Mutating a minibinder against a Streptomyces peptidoglycan binding-like domain-containing protein

The target was a peptidoglycan binding-like domain-containing protein from Streptomyces.

Target sequence: MVSLAPTASAADGWCTTTIGVDRGGYHTLVPATSGGSTSCLMGKGSSGEAVEALQLALVICHGLDTGGIDGVYGGQTVAAVRTLQSQTGLYPDGVYGPDTRGKVSWRWYASPGVGATCARL

Starting binder sequence: MIKRYRVRLKYVGKGRKVVFEESGKVVSLEQLIYFVKVFSKLFEMLGVAKVTLDDSDPNYADITLEVNNENEQAVKDFFEILKKYYGIKLKKQ

Predicted structure:
Amino acid sequence: MVSLAPTASAADGWCTTTIGVDRGGYHTLVPATSGGSTSCLMGKGSSGEAVEALQLALVICHGLDTGGIDGVYGGQTVAAVRTLQSQTGLYPDGVYGPDTRGKVSWRWYASPGVGATCARL
Amino acid sequence: MIKRYRVRLKYVGKGRKVVFEESGKVVSLEQLIYFVKVFSKLFEMLGVAKVTLDDSDPNYADITLEVNNENEQAVKDFFEILKKYYGIKLKKQ
């Protein structure tokens, strides 16, 4: 029986920036640590561009109201994350981490070319 | 071909707050700066546009967007969010 310690799957620290991810001619921005790891956390009280990237995905791809794309992980962003977690079978604690990252449909844009889609990583 | 769009936002009160003239919605300039930043990074990564916020005028803040036509959907997402949360349509210059 493997330990159920949640920190084993947790994170390489706080999400403080974003990095570009490219797949099949499509591109998106994903929350990341300053070292470039997308295995990172954010929650109520977090602020900055990592929060904005999450808010963009929640608003455009999930239709969830975050109160705007303002880079502040406030109560409306917590509620949106809890809703996503519930809809996707995760425990709805309102905290973004690697498990939630895997359930978010991110907004991908073609370049070169035209088009956009919503898809998980 | 480059298309240019501009929205001029009037400062109100003593703080760094601006009004969207069409909706009357008042927002902090800081919130707009963060919104512009995420799209600026995205647009730069994609090579499709340049968005800037110019707050050098004492009475106005200006959002300008210079778009090539290679991926209009990123630009449409920008306009949709601006409209949805701020009640503003950008006018083509």
């Amino acid at each position: 029986m493997v330990s159920l310690a949640p920190t084993a799957s947790a994170a390489d620290g706080w999400c403080t920036t974003t990095i570009g991810v490219d797949r099949g001619g499509y591109h998106t921005l994903v929350p990341a640590t300053s070292g470039g790891s997308t295995s990172c956390l954010m929650g109520k009280g977090s602020s900055g561009e990592a929060v904005e990237a999450l808010q963009l995905a929640l608003v455009i791809c999930h239709g969830l109201d975050t109160g705007g794309i303002d880079g502040v992980y406030g109560g409306q962003t917590v509620a949106a994350v809890r809703t996503l977690q519930s809809q996707t079978g995760l425990y709805p604690d309102g905290v973004y981490g690697p498990d939630t990252r895997g359930k978010v449909s991110w907004r991908w844009y073609a370049s070169p070319g035209v088009g956009a889609t919503c898809a998980r990583l | 071909m480059i298309k240019r769009y501009r929205v001029r936002l009037k400062y109100v009160g003593k703080g760094r707050k601006v009004v969207f003239e069409e909706s009357g919605k008042v927002v902090s300039l800081e919130q707009l700066i963060y919104f512009v930043k995420v799209f600026s990074k995205l647009f730069e990564m994609l090579g499709v546009a340049k968005v800037t916020l110019d707050d050098s005028d004492p009475n106005y803040a200006d959002i300008t967007l210079e778009v090539n036509n290679e991926n209009e959907q990123a630009v449409k997402d920008f306009f949709e969010i601006l409209k949805k949360y701020y009640g503003i349509k950008l006018k083509k210059q």

All structures and outcomes described here were predicted by computation, and none was measured in an experiment.

1. With Asn69Asp + Asn71Glu + Asp77Glu, computed binding fell far below that of the starting binder, the first template. In the template, loop residue Asn71 hydrogen-bonded to the backbone of target Ala110, while Asp77 in helix 2 formed a salt bridge with target Arg107 and a hydrogen bond with target Tyr109. The longer glutamate may have fitted poorly at 77, but the variant could not be placed reliably, leaving the cause open.

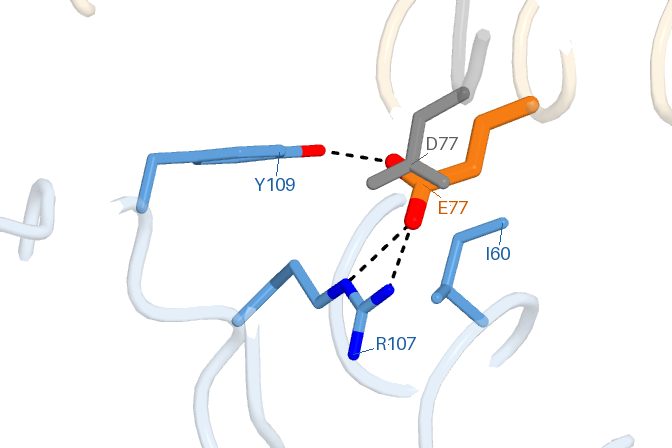
Binder Asp77Glu with target Ile60, Arg107 and Tyr109, showing the old side chain in gray, the new in orange and target residues in blue. In every panel, a dashed line is a polar contact in that particular model; the text counts only contacts that most of the models share.

2. Asn71Arg ranked lower than the template. The arginine kept the bond to target Ala110 and added one to target Ser111. However, the binder shifted, and its Lys41 lost hydrogen bonds to target Thr18. The local gain may have cost more elsewhere than it was worth.

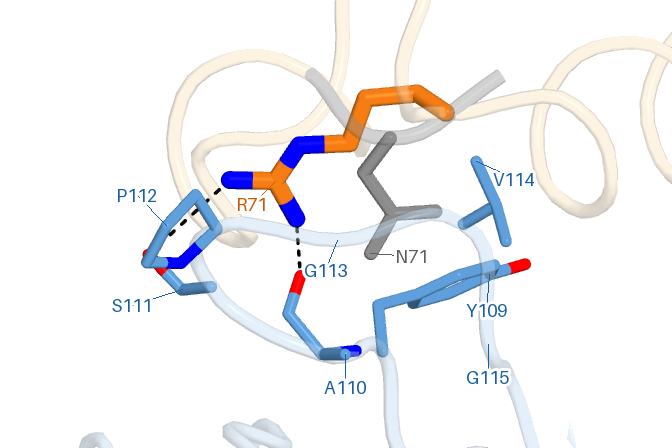
Binder Asn71Arg beside the target stretch from Tyr109 to Gly115.

3. Leu46Gln + Glu70Leu + Ile81Val was computed to be unfavorable. In helix 1, binder residue 46 traded its backbone hydrogen bond with target Ser111 for a bond to the backbone of target Tyr109. In helix 2, the shorter Val81 no longer reached target Ile60, while binder loop residue 70 stayed peripheral. Either loss could have contributed.

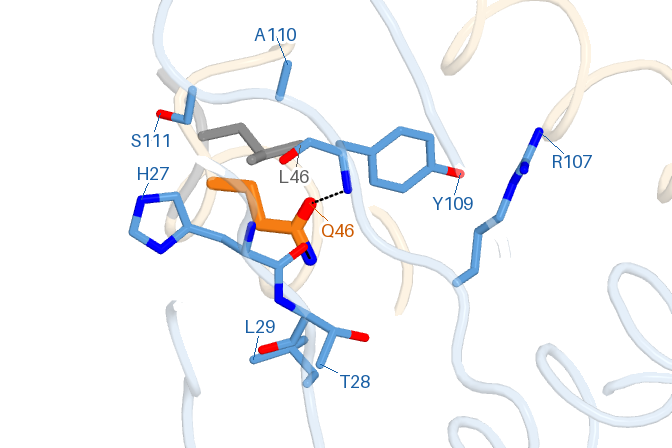
Binder Leu46Gln with target His27, Tyr109 and Ser111.

4. Met45Lys + Asn71Glu + Tyr85His left computed binding about level, and the template was kept. The binder moved, and its new Lys45 in helix 1 took over Lys41's hydrogen bonds to target Thr18 and paired with target Glu49. Binder His85 in helix 2 preserved the tyrosine's bond to target Asp65, while binder residue 71 lost its bond to target Ala110. Gains and losses may have cancelled.

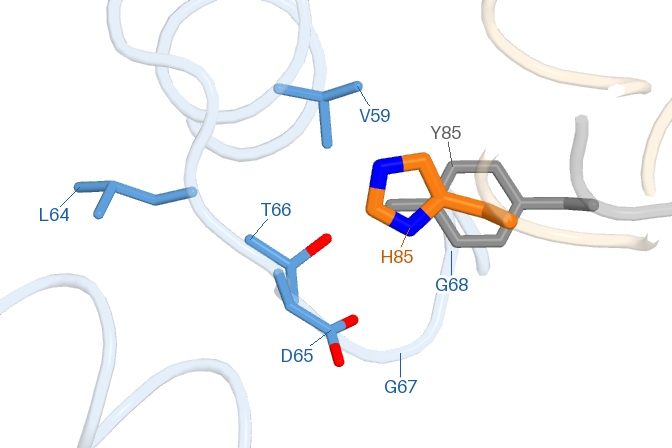
Binder Tyr85His with target Val59, Asp65 and Gly68.

5. Leu46Val ranked about the same and was not adopted. Valine lost contact with target Tyr109 but still lay against target His27 and kept the backbone hydrogen bond to target Ser111. A smaller hydrophobic side chain apparently sufficed here.

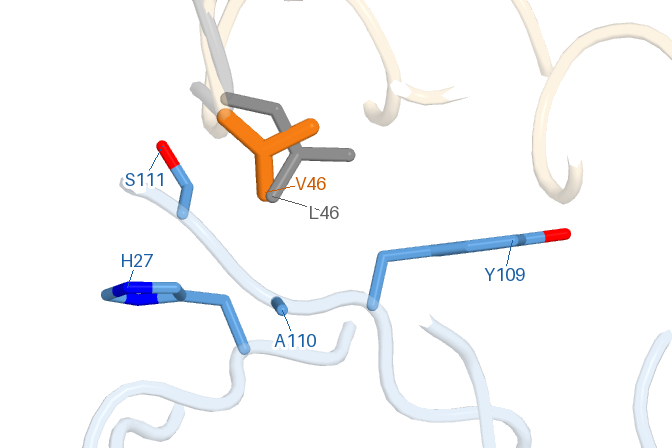
Binder Leu46Val with target His27, Tyr109, Ala110 and Ser111.

6. For Lys41His + Met45Val + Ile81Phe, computed binding went down sharply. No dependable complex emerged. In the template, Lys41 bonded to target Thr18 and Glu49, Met45 lay along target His27 to Leu29, and Ile81 met target Ile60 and Ile69. Histidine lacks lysine's reach and reliable charge, valine is shorter than methionine, and phenylalanine is bulkier than isoleucine, so any of them could have spoiled the fit.

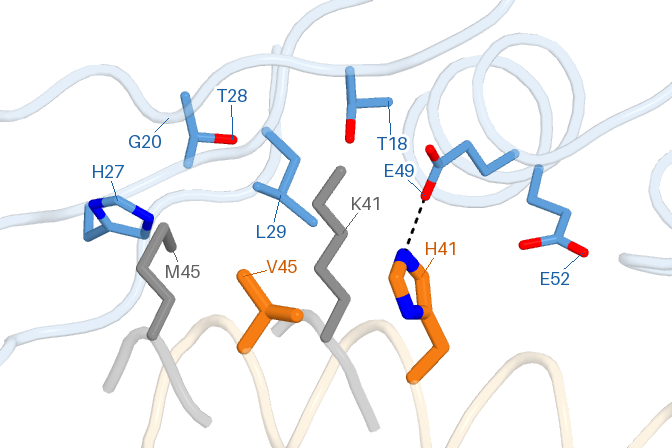
Binder Lys41His + Met45Val with target Thr18, His27, Leu29 and Glu49.

7. Asn71Glu alone ranked higher and became the template. The glutamate gave up the bond to target Ala110 and only grazed target Val114, against which binder Glu72 now settled. These contacts did not clearly explain the gain. The result did suggest that the accompanying mutations had held back variants 1 and 4.

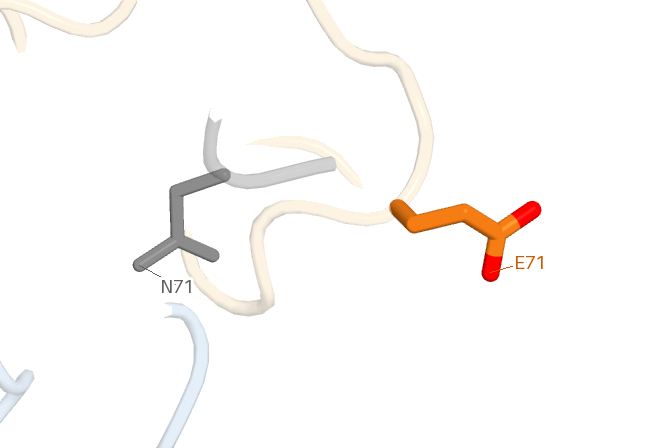
Binder Asn71Glu, with the old binder laid onto the new pose and no target residue near enough to draw.

8. Glu71Tyr + Ala74Leu + Tyr85Trp was computed to be strongly unfavorable. All three larger side chains touched the target: Tyr71 at target Ser111 and Pro112, Leu74 at target Tyr109, and Trp85 around target Val59. Yet binder Leu46 lost its backbone bond to target Ser111, and binder Glu72 left target Val114. The added bulk may have kept other residues from seating.

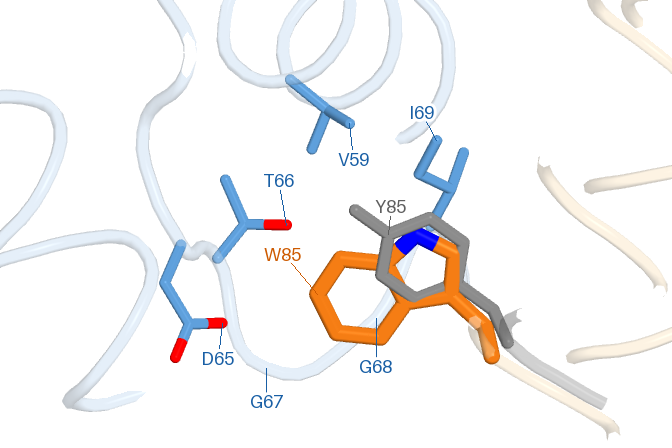
Binder Tyr85Trp with target Val59, Asp65 and Gly68.

9. Gln31Tyr sent computed binding far down. This helix 1 glutamine had only brushed target Asp70 and Val72, whereas the tyrosine pressed against that aspartate. The binder shifted and, as in variant 2, its Lys41 lost the bonds to target Thr18. A large ring at the edge of the interface may have displaced the helix.

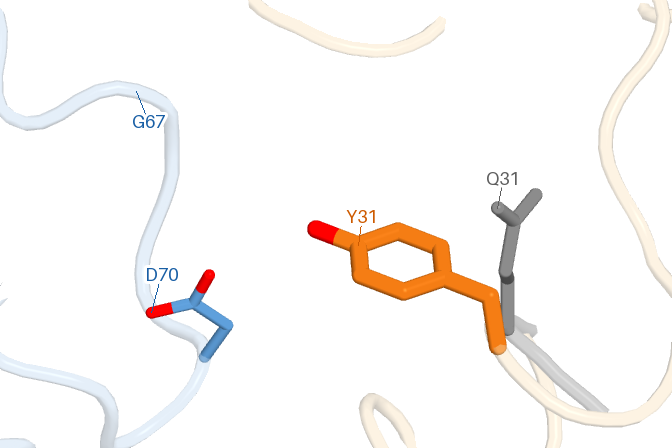
Binder Gln31Tyr near target Gly67 and Asp70, with the old binder laid onto the new pose.

10. With Glu72Ser, computed binding went up, and the mutation joined Asn71Glu in the template. Serine itself made less contact with target Val114, but binder Glu71 now rested on that valine and binder Gln73 formed a backbone-to-backbone hydrogen bond with it. A small side chain plausibly let its neighbors approach the target loop.

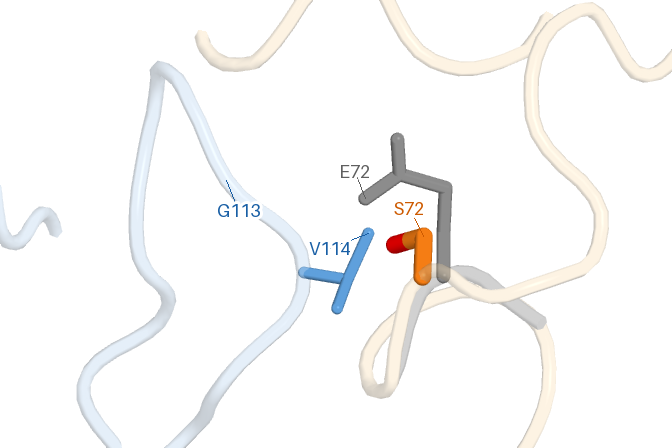
Binder Glu72Ser with target Gly113 and Val114.

11. Gln31Asn made little difference to computed binding, so the template stood. In this template Gln31 hydrogen-bonded to target Asp70, and the shorter asparagine bonded to that residue's backbone. One amide seemed to serve about as well as the other.

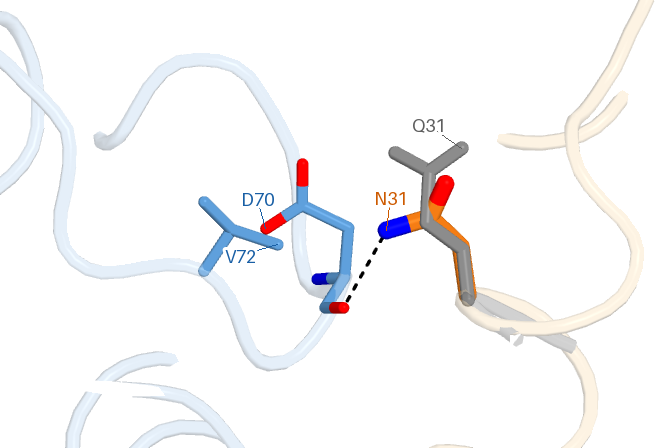
Binder Gln31Asn with target Asp70 and Val72.

12. Gln31Asn + Val38Asn + Asn68Tyr was computed to be favorable, and all three entered the template. Binder Val38 in helix 1 had offered only a nonpolar surface to target Glu49 and Glu52. Asparagine, which both donates and accepts hydrogen bonds, bonded to target Thr18, Glu52 and the Glu49 backbone. Binder Tyr68 made no lasting contact and Gln31Asn alone had been neutral, so the new bonds were a plausible explanation, although no variant isolated Val38Asn.

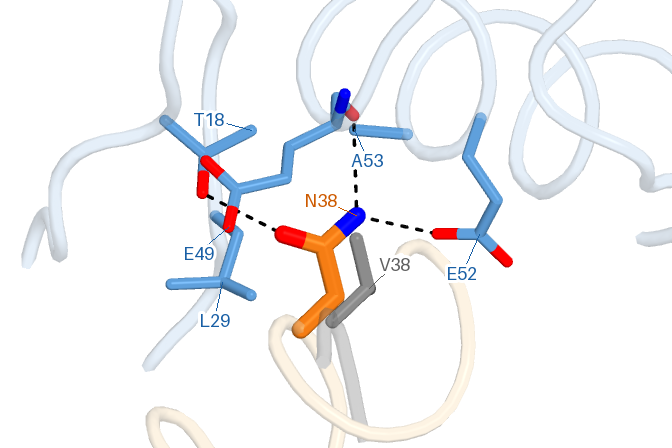
Binder Val38Asn with target Thr18, Leu29, Glu49 and Glu52.

13. Asn31Lys + Lys37Tyr + Ser72Val ranked far lower. Binder Lys31 gained a salt bridge to target Asp70, and binder Val72 leaned on target Val114. However, Lys37Tyr removed a positive charge from helix 1 beside target Glu49, and binder Phe39 and Ile81 both lost contact with target Leu56. Those losses may have outweighed the new ion pair.

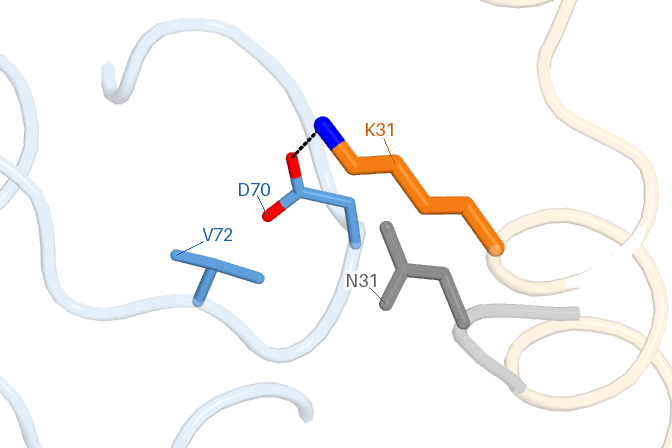
Binder Asn31Lys with target Asp70 and Val72.

14. Lys41Trp lowered computed binding. The lysine had hydrogen-bonded to target Thr17 and Thr18 and formed a salt bridge with target Glu49. Tryptophan lay against target Ile19, Gly20 and Leu29 but made none of those bonds, suggesting that a broad aromatic surface could not replace a well-placed charged amine.

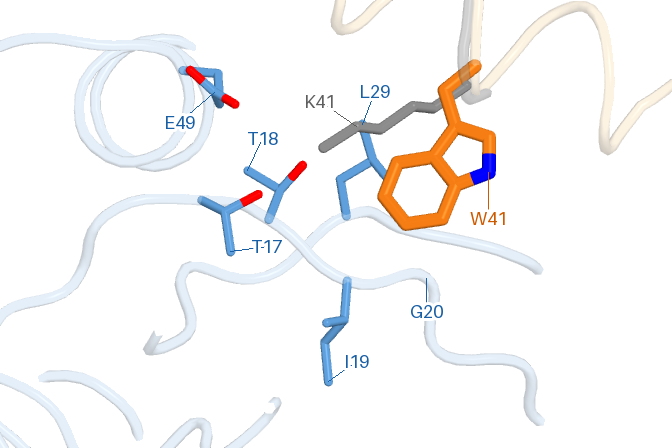
Binder Lys41Trp with target Thr17 to Gly20, Leu29 and Glu49.

15. Asn38Tyr ranked about level with the template and was not carried forward. The ring gave up asparagine's hydrogen bonds but covered target Leu29, Glu52, Ala53 and Leu56, while binder Tyr34 gained a bond to target Ser47. Here, the new contacts seemed to compensate for the lost polar network.

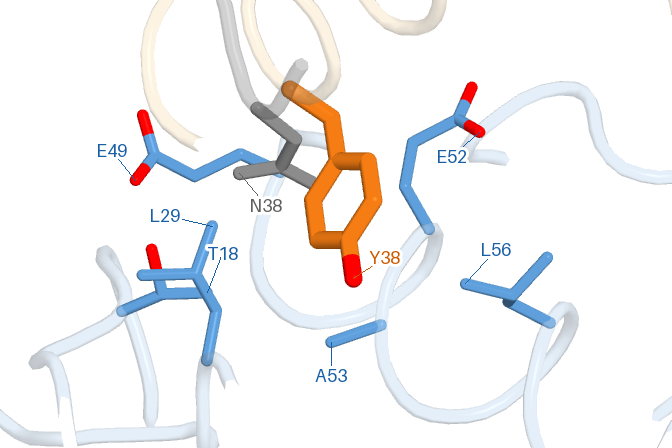
Binder Asn38Tyr with target Leu29, Glu52, Ala53 and Leu56.

16. With Phe35Tyr + Asp77Lys + Ile81Val, computed binding dropped steeply. The binder's position was too uncertain for contacts to be read. In the template, Phe35 hardly reached the target, Asp77 paired with target Arg107, and Ile81 touched target Leu56 and Ile69. A lysine facing that arginine would probably be repelled, though the other mutations may have contributed.

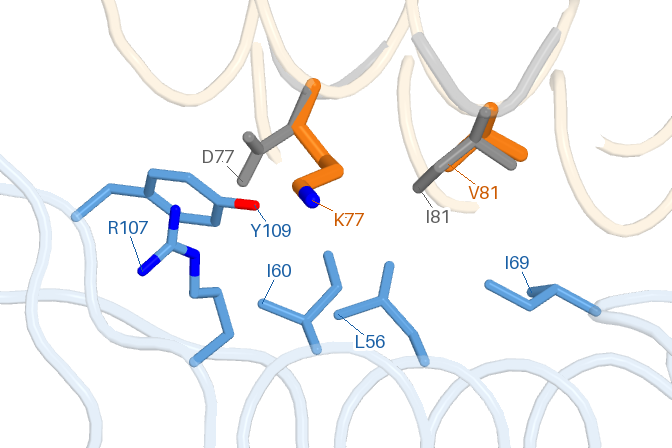
Binder Asp77Lys + Ile81Val, laid onto the earlier design's pose, with target Leu56, Ile60, Ile69, Arg107 and Tyr109.

17. Tyr34Gln + Phe35Tyr + Asn69Leu was computed to be unfavorable. Binder residue 34 kept contact with target Gly48 but lost target Gly71, while binder Tyr35 and Leu69 engaged target Glu52 and Val114, respectively. Binder Asn38 also lost its bond to target Thr18. Glycines leave backbone exposed for a flat ring to cover, so removing the ring at 34 may have been part of the cost.

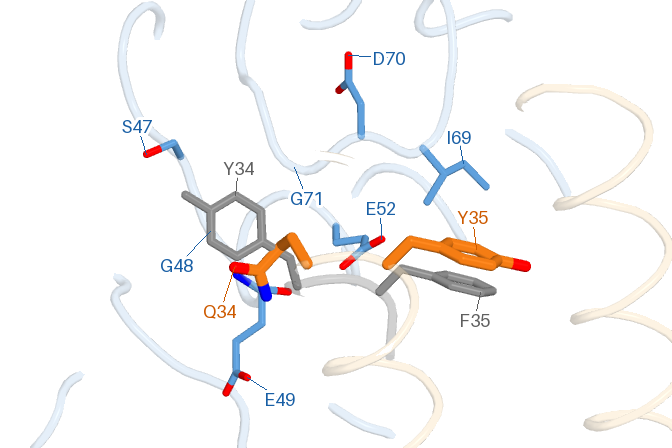
Binder Tyr34Gln + Phe35Tyr with target Gly48, Glu49, Glu52 and Gly71.

18. Asn38Leu + Phe39Ile + Ser72Met ranked far below the template. Binder Leu38 could not reproduce asparagine's hydrogen bonds, and binder Ile39 no longer reached target Leu56. Binder Met72 added contacts with target Gly113 and Val114, but restored bulk where serine had been favorable. The three effects could not be separated.

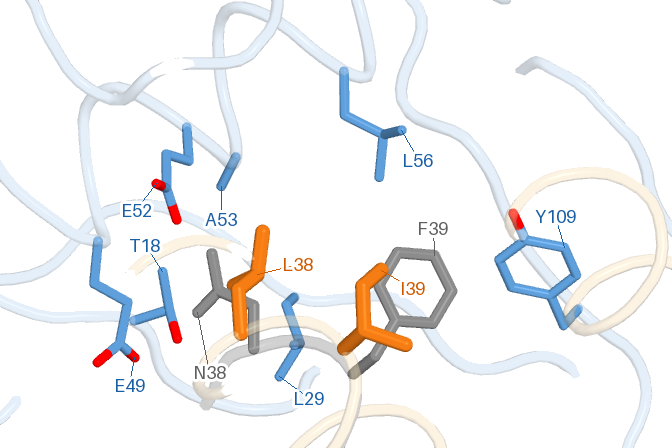
Binder Asn38Leu + Phe39Ile with target Thr18, Glu49, Glu52 and Leu56.

The best design overall was variant 12, carrying Gln31Asn + Val38Asn + Asn68Tyr + Asn71Glu + Glu72Ser. It ranked far higher than the start, and its interface was predicted with confidence.

Final binder sequence: MIKRYRVRLKYVGKGRKVVFEESGKVVSLENLIYFVKNFSKLFEMLGVAKVTLDDSDPNYADITLEVYNEESQAVKDFFEILKKYYGIKLKKQ

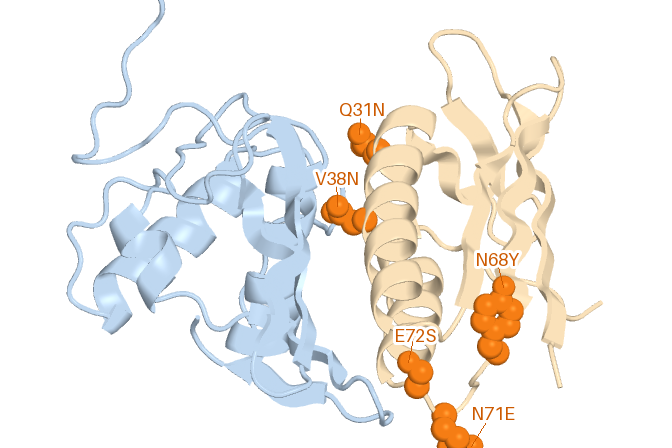
The whole final complex, with the target pale blue, the binder pale orange and side chains that differ from the start as orange spheres.

On binder helix 1, the predictions favored lysine at 41, facing target Thr17, Thr18 and Glu49. Binder position 38 suited a hydrogen-bonding asparagine or a well-packed tyrosine, and 31 suited either amide. In the best design, binder Tyr34, Phe39, Leu42 and Met45 supplied the surrounding packing, along with Leu46, where valine had also been tolerated.

On binder helix 2, the predictions favored keeping Asp77 against target Arg107 and Tyr109, and Ile81 against hydrophobic target Leu56 and Ile69, with the ring of binder Tyr85 nearby. These positions were only ever mutated in combinations, so their preferences were less certain. In the preceding binder loop, single mutations supported glutamate at 71 and a small serine at 72, beside target Val114.

The binder residues most clearly disfavored were tyrosine at 31, tryptophan at 41 and arginine at 71. Each added local contact while hydrogen bonds from position 41 to target Thr18 were lost, so the predictions favored preserving that polar anchor over simply touching more of the target.